# A minibinder interface on a LysR-family helix-turn-helix protein

The site on this target, a LysR-family regulatory helix-turn-helix protein from Alphaproteobacteria, posed a problem of mixed chemistry. Aromatic and aliphatic side chains lay among charged residues and exposed backbone, so a binder had to cover nonpolar surface without leaving polar groups unpaired. All structures and effects on binding described here came from computation, with an interface score standing in for experiment.

Target sequence: MKLSHRQIEAFRAIIESGSVTAAAELLFLTQPSVSRLLADLEAELGFALFARIGRSLTPTPEADAC

Starting binder: PPPPLGYPQNIREEEAEEEEEEEEEAAARRRRYRRFIARLAAANPAAARRWVRRLMRRVRENAESFEDPEDFRYMMEFLEDMERRLAQ

Each variant was built from, and compared with, the best design so far, called the reference.

## Helix 3 and the preceding loop

Tyrosine in place of the binder's Phe78 was superior by the score. The phenylalanine in helix 3 had rested against target Phe11 and Ile15. Tyrosine kept Phe11, traded Ile15 for Arg12 and hydrogen-bonded to target Glu16, while binder Tyr33 also left Ile15. A ring tipped with a hydroxyl probably suited this border between nonpolar and charged surface. The variant became the reference.

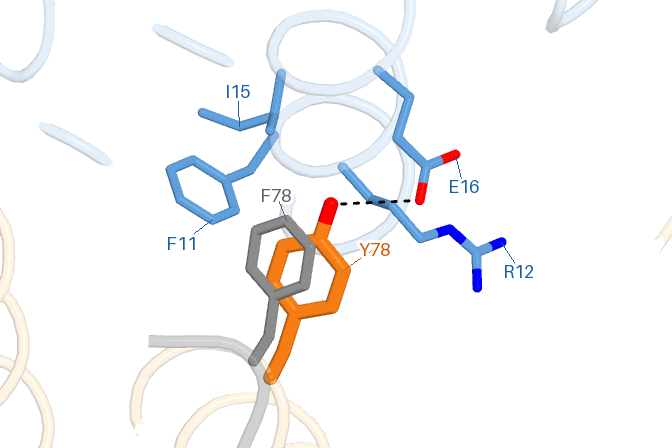
Tyrosine (orange) in place of binder Phe78 (gray), with target Phe11, Arg12, Ile15 and Glu16 in blue. Each close-up shows one of several predicted models, with close polar atoms joined by dashes; the text counts only contacts that most of the models share.

Tyrosine in place of Ser65, with valine in place of Phe66, had a strongly negative predicted effect. Binder Ser65, ending helix 2, had shared a backbone hydrogen bond with target Leu3, and Phe66 in the loop had covered target Leu3 and Ile8. No reliable binding arrangement emerged. Either crowding at 65 or lost bulk at 66 could have been responsible.

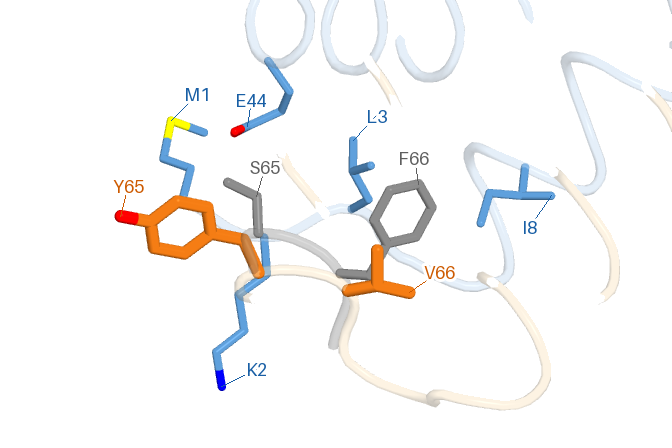
Substitutions at binder Ser65 and Phe66, near target Lys2, Leu3, Ile8 and Glu44.

Histidine in place of Phe36, with tryptophan in place of Glu67, was far inferior by the score. Binder Phe36 in helix 1 had touched target Ile15 and Leu57. Glu67 in the loop had lain against target Lys2 and Ser4, its backbone bonded to Leu3. The complex could not be modelled with confidence, and the two substitutions could not be judged separately.

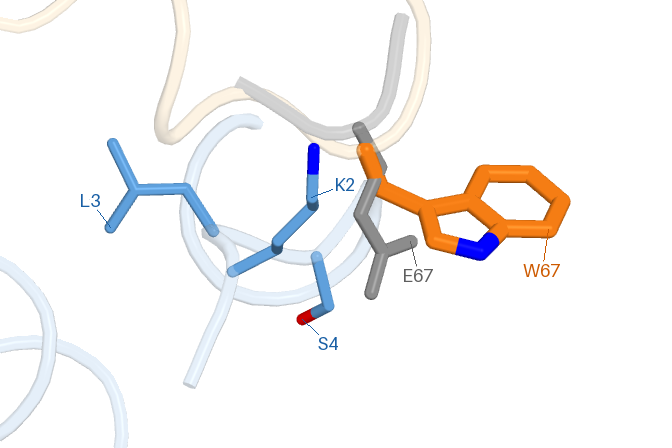
Tryptophan in place of binder Glu67, beside target Lys2, Leu3 and Ser4.

## The surface around target Phe11, Ile15 and Pro59

Phenylalanine in place of Trp51 was inferior by the score. From binder helix 2, tryptophan had reached target Phe11, Phe47, Leu49, Phe50, Leu57 and Pro59, and hydrogen-bonded to the Leu49 backbone. Phenylalanine retained only Phe47, Leu49 and Pro59, and binder Arg58 lost its bond to the target Leu45 backbone. The indole's breadth and its NH donor probably both mattered.

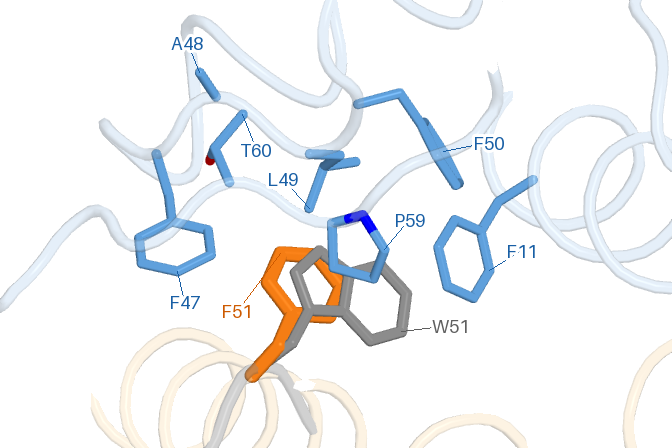
Phenylalanine in place of binder Trp51, among target Phe11, Phe47, Leu49, Phe50 and Pro59.

Alanine in place of Met82 left the score essentially unchanged, and the reference stood. This methionine in binder helix 3 had only grazed target Ile15, and alanine made no lasting contact. The long side chain apparently contributed little here.

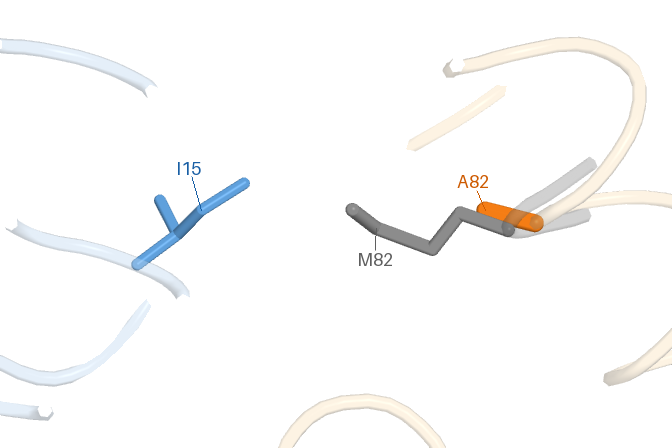
Alanine in place of binder Met82, near target Ile15.

With tyrosine in place of Phe36, the predicted effect was neutral. The binder's ring stayed on target Ile15 but left Leu57, and the hydroxyl found no hydrogen-bond partner on the target. Phenylalanine remained in the reference.

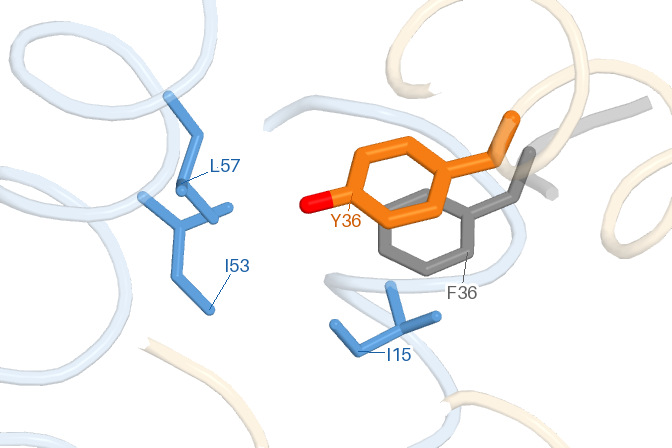
Tyrosine in place of binder Phe36, with target Ile15, Ile53 and Leu57.

Tryptophan in place of Phe36 also scored about level with the reference and was not kept. It held target Ile15 and exchanged Leu57 for Pro59, while binder Arg29 gained a salt bridge to target Glu16. The position seemed to accept large aromatic rings without rewarding extra size.

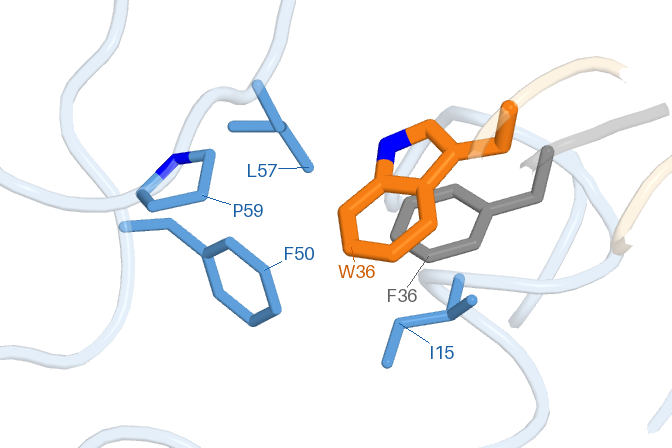
Tryptophan in place of binder Phe36, with target Ile15, Phe50, Leu57 and Pro59.

Glutamine in place of Leu40 had a positive predicted effect and was carried forward. Leucine in binder helix 1 had touched target Leu57, whereas glutamine met Pro59. Binder Phe36 also reached Pro59, Met82 settled on target Ile15, and Arg50 formed a salt bridge with target Glu62, although Tyr78 lost its bond to target Glu16. The gain may have come from this wider resettling more than from the amide itself.

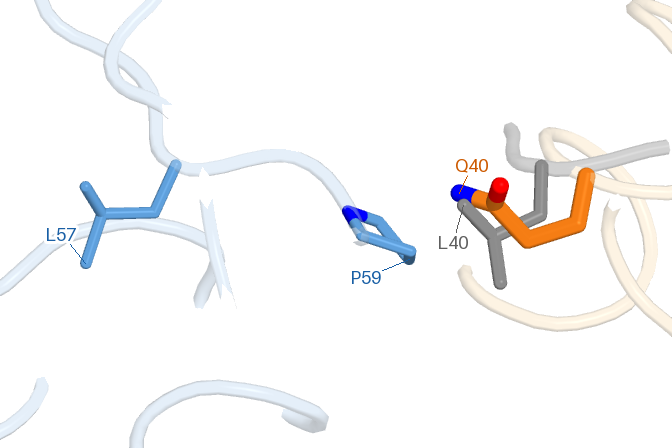
Glutamine in place of binder Leu40, beside target Leu57 and Pro59.

Arginine in place of Trp51 was far inferior by the score. In the new reference, the binder's tryptophan had contacted target Phe11, Ile15, Leu49, Phe50, Pro59 and Thr60, still bonding to the Leu49 backbone. With arginine, no dependable placement was found. A flexible, charged side chain was presumably a poor match for this largely nonpolar surface.

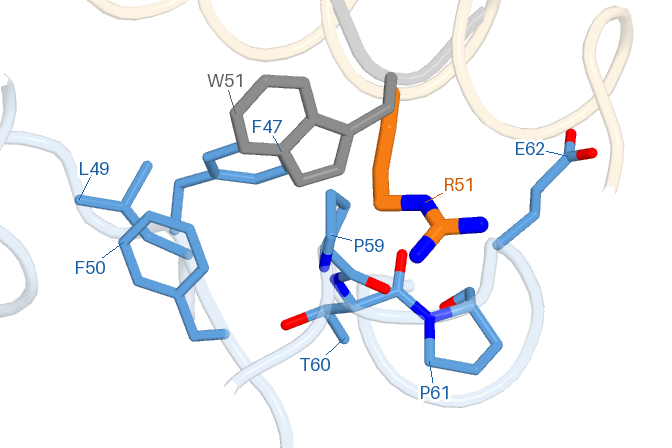
Arginine in place of binder Trp51, laid onto the earlier design's pose, near target Phe47, Leu49, Phe50 and Pro59.

## Helix 1 and the rim

Arginine in place of Ala28 made no appreciable difference to the score and was not retained. Neither residue at this position in binder helix 1 held a contact with the target, which probably explained the indifference.

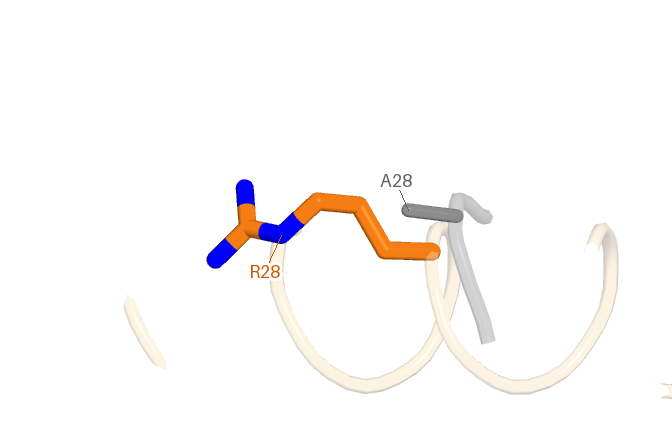
Arginine in place of binder Ala28, with no target residue close enough to draw.

For valine in place of both Tyr33 and Arg54, the predicted effect was strongly negative. Binder Tyr33 had brushed target Ile15 and Glu16, and valine reached neither. In helix 2, Arg54 had lain against target Phe47 and Glu62, whereas valine touched Phe47 and Ala63. Binder Arg50 lost its salt bridge too. Removing positive charge near target Glu62 may have hurt, as may putting β-branched residues in helices, but neither substitution was tested alone.

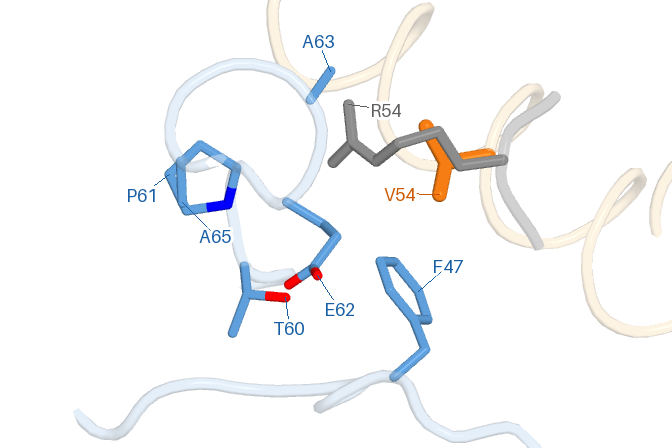
Valine in place of binder Arg54, near target Phe47, Glu62 and Ala63.

Tyrosine in place of Arg29 proved far inferior by the score. The arginine in binder helix 1 had made only marginal contact with target Glu16. Tyrosine leaned against that glutamate, and the bridge from binder Arg50 to target Glu62 disappeared. Losing a positive charge near an acid was a plausible cost, though the contacts did not explain so large a drop.

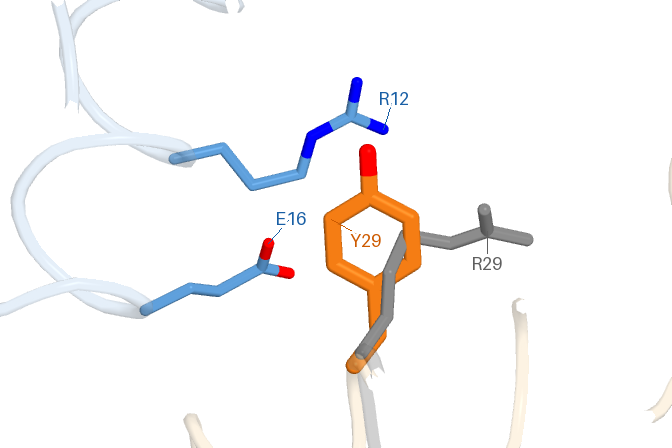
Tyrosine in place of binder Arg29, beside target Arg12 and Glu16.

Leucine in place of Phe36, with isoleucine in place of Met82, had a large negative predicted effect. Binder Phe36 had covered target Ile15 and Pro59, and Met82 had touched Ile15. Neither replacement stayed in contact. Since alanine had been tolerated at 82, the lost ring was the likelier cause, although that test involved an earlier reference.

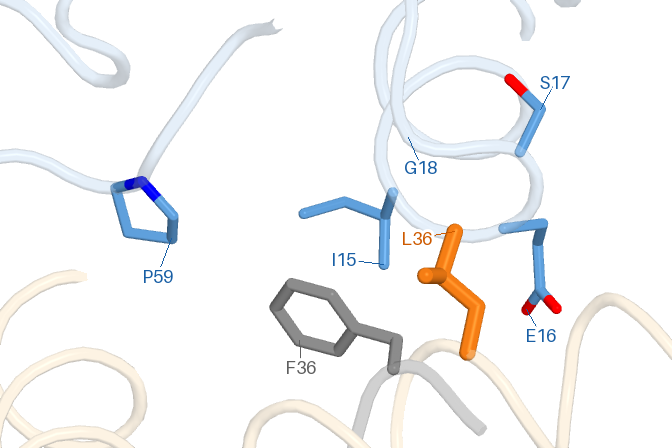
Leucine in place of binder Phe36, with target Ile15, Glu16 and Pro59.

## Helix 2 opposite target Leu45

Phenylalanine in place of Leu55, with tryptophan in place of Glu67, was inferior by the score. Binder Leu55 had fitted against target Phe11, Phe47 and Leu49, and phenylalanine added Leu45. Tryptophan preserved the glutamate's contacts, including the backbone bond to target Leu3. These contacts did not account for the decline. Crowding at 55 and loss of an acid beside target Lys2 were both possible.

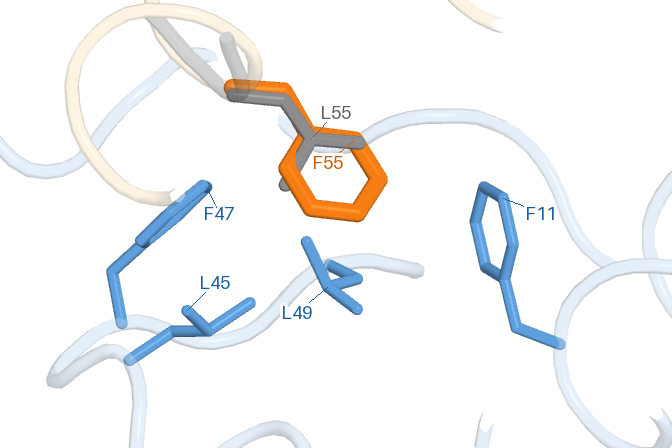
Phenylalanine in place of binder Leu55, among target Phe11, Leu45, Phe47 and Leu49.

Glutamate in place of Asn62 had a negligible predicted effect and was not adopted. The binder's asparagine had touched target Leu45. Glutamate lay against target Glu44 instead, bringing like charges together, and binder Val59 left Leu45. The contacts did not show why this cost so little.

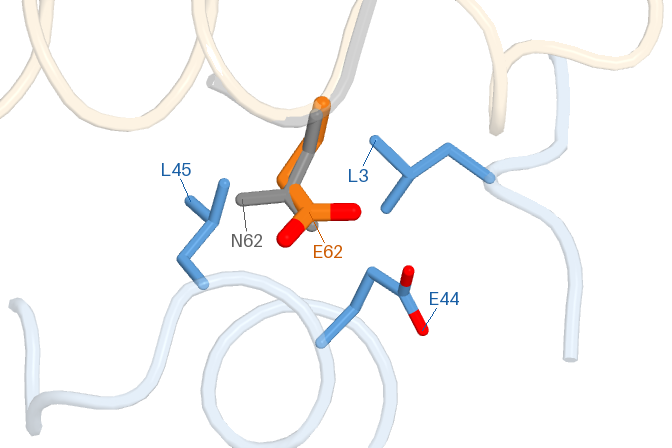
Glutamate in place of binder Asn62, near target Leu3, Glu44 and Leu45.

Glycine in place of Arg32, with leucine in place of Asn62, was superior by the score and became the reference. Binder Arg32 had rested on target Glu16, while glycine only skimmed Ile15 and Glu16. Binder Arg29 now salt-bridged to Glu16 and, with binder Glu25, reached target Leu26. Leucine at 62 kept target Leu45 and added Leu3, although binder Arg50 lost its bridge to target Glu62. Glycine may have let helix 1 approach, and leucine may have suited its nonpolar neighbours, but their contributions were not separated.

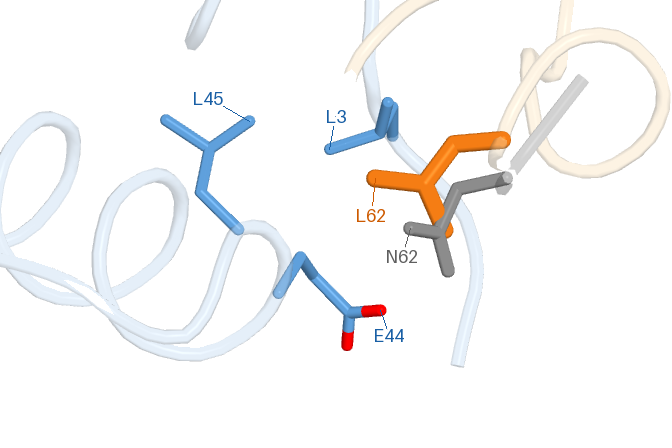
Leucine in place of binder Asn62, with target Leu3, Glu44 and Leu45.

## The binder's N-terminal region with positions 51 and 82

Leucine in place of Pro2, with arginine in place of Trp51, had a strongly negative predicted effect. Binder position 2 stayed clear of the target. Arginine kept none of the tryptophan's contacts with target Phe11, Leu49 and Pro59, and the binder shifted position. This agreed with the result for Arg51 alone.

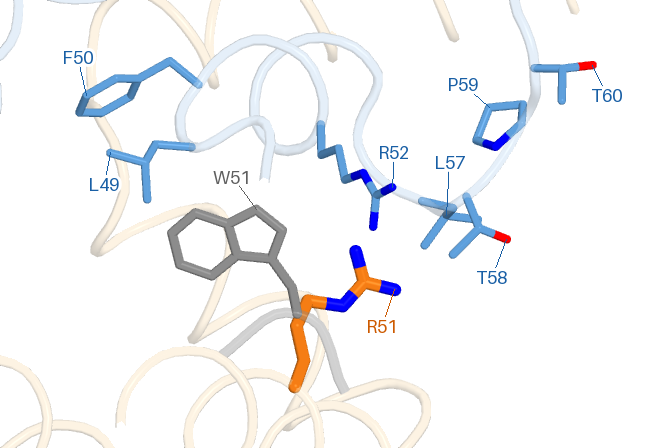
Arginine in place of binder Trp51, near target Leu49, Phe50 and Pro59.

Lysine in place of Gln9, with leucine in place of Met82, was far inferior by the score. Binder position 9 had no stable contact before or after, and position 82 lost only a glancing one with target Ile15. Elsewhere, binder Arg29 and Tyr78 both lost their bonds to target Glu16. That may have mattered, but the substituted residues' own contacts offered little explanation.

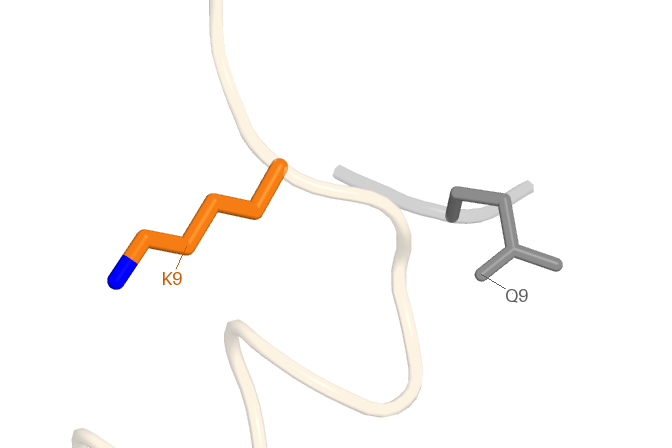
Lysine in place of binder Gln9, with the old binder laid onto the new pose and no target residue close enough to draw.

With alanine in place of Glu22 and arginine in place of Trp51, the predicted effect was strongly negative. Binder position 22 remained out of contact. Arginine touched target Leu49 but lost Phe11, Pro59 and the backbone hydrogen bond, again implicating the missing indole.

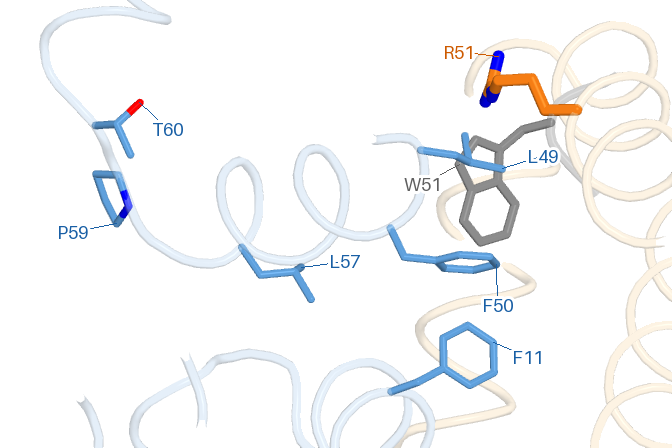
Arginine in place of binder Trp51, with target Phe11, Leu49 and Pro59.

## The interface as a whole

The best design carried Gly32, Gln40, Leu62 and Tyr78. It was far superior to the start by the score, and its interface was predicted with confidence.

Final binder: PPPPLGYPQNIREEEAEEEEEEEEEAAARRRGYRRFIARQAAANPAAARRWVRRLMRRVRELAESFEDPEDFRYMMEYLEDMERRLAQ

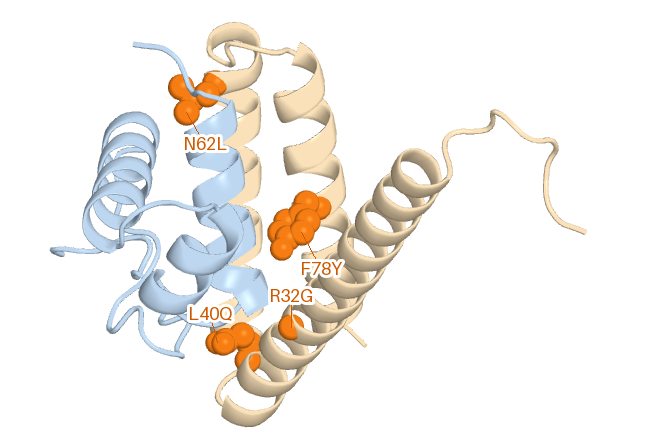
The final complex, with the target pale blue, the binder pale orange and side chains that differ from the start as orange spheres.

The predictions favored a nonpolar core over target Phe11, Leu45, Phe47 and Leu49. Binder Trp51 was its clearest requirement, supplying a broad ring and a backbone hydrogen bond, with Leu55, Met75 and Leu79 alongside. Position 36 did best with a large aromatic against target Ile15. At the target's N-terminal end, the favored design used Leu62 and Phe66 to cover target Leu3, while binder residues 65 and 67 bonded to its backbone.

At the rim, the predictions favored polar reach: binder Tyr78 and Arg29 toward target Glu16, and Gln40 rather than leucine. The best design also set Arg54 and Arg57 beside target Glu62. The substitutions to avoid were phenylalanine or arginine at 51 and tyrosine at 29. Those that removed the large rings at 33, 36 or 66, removed Arg54 or enlarged Leu55 also warranted caution, though they were tested only in pairs.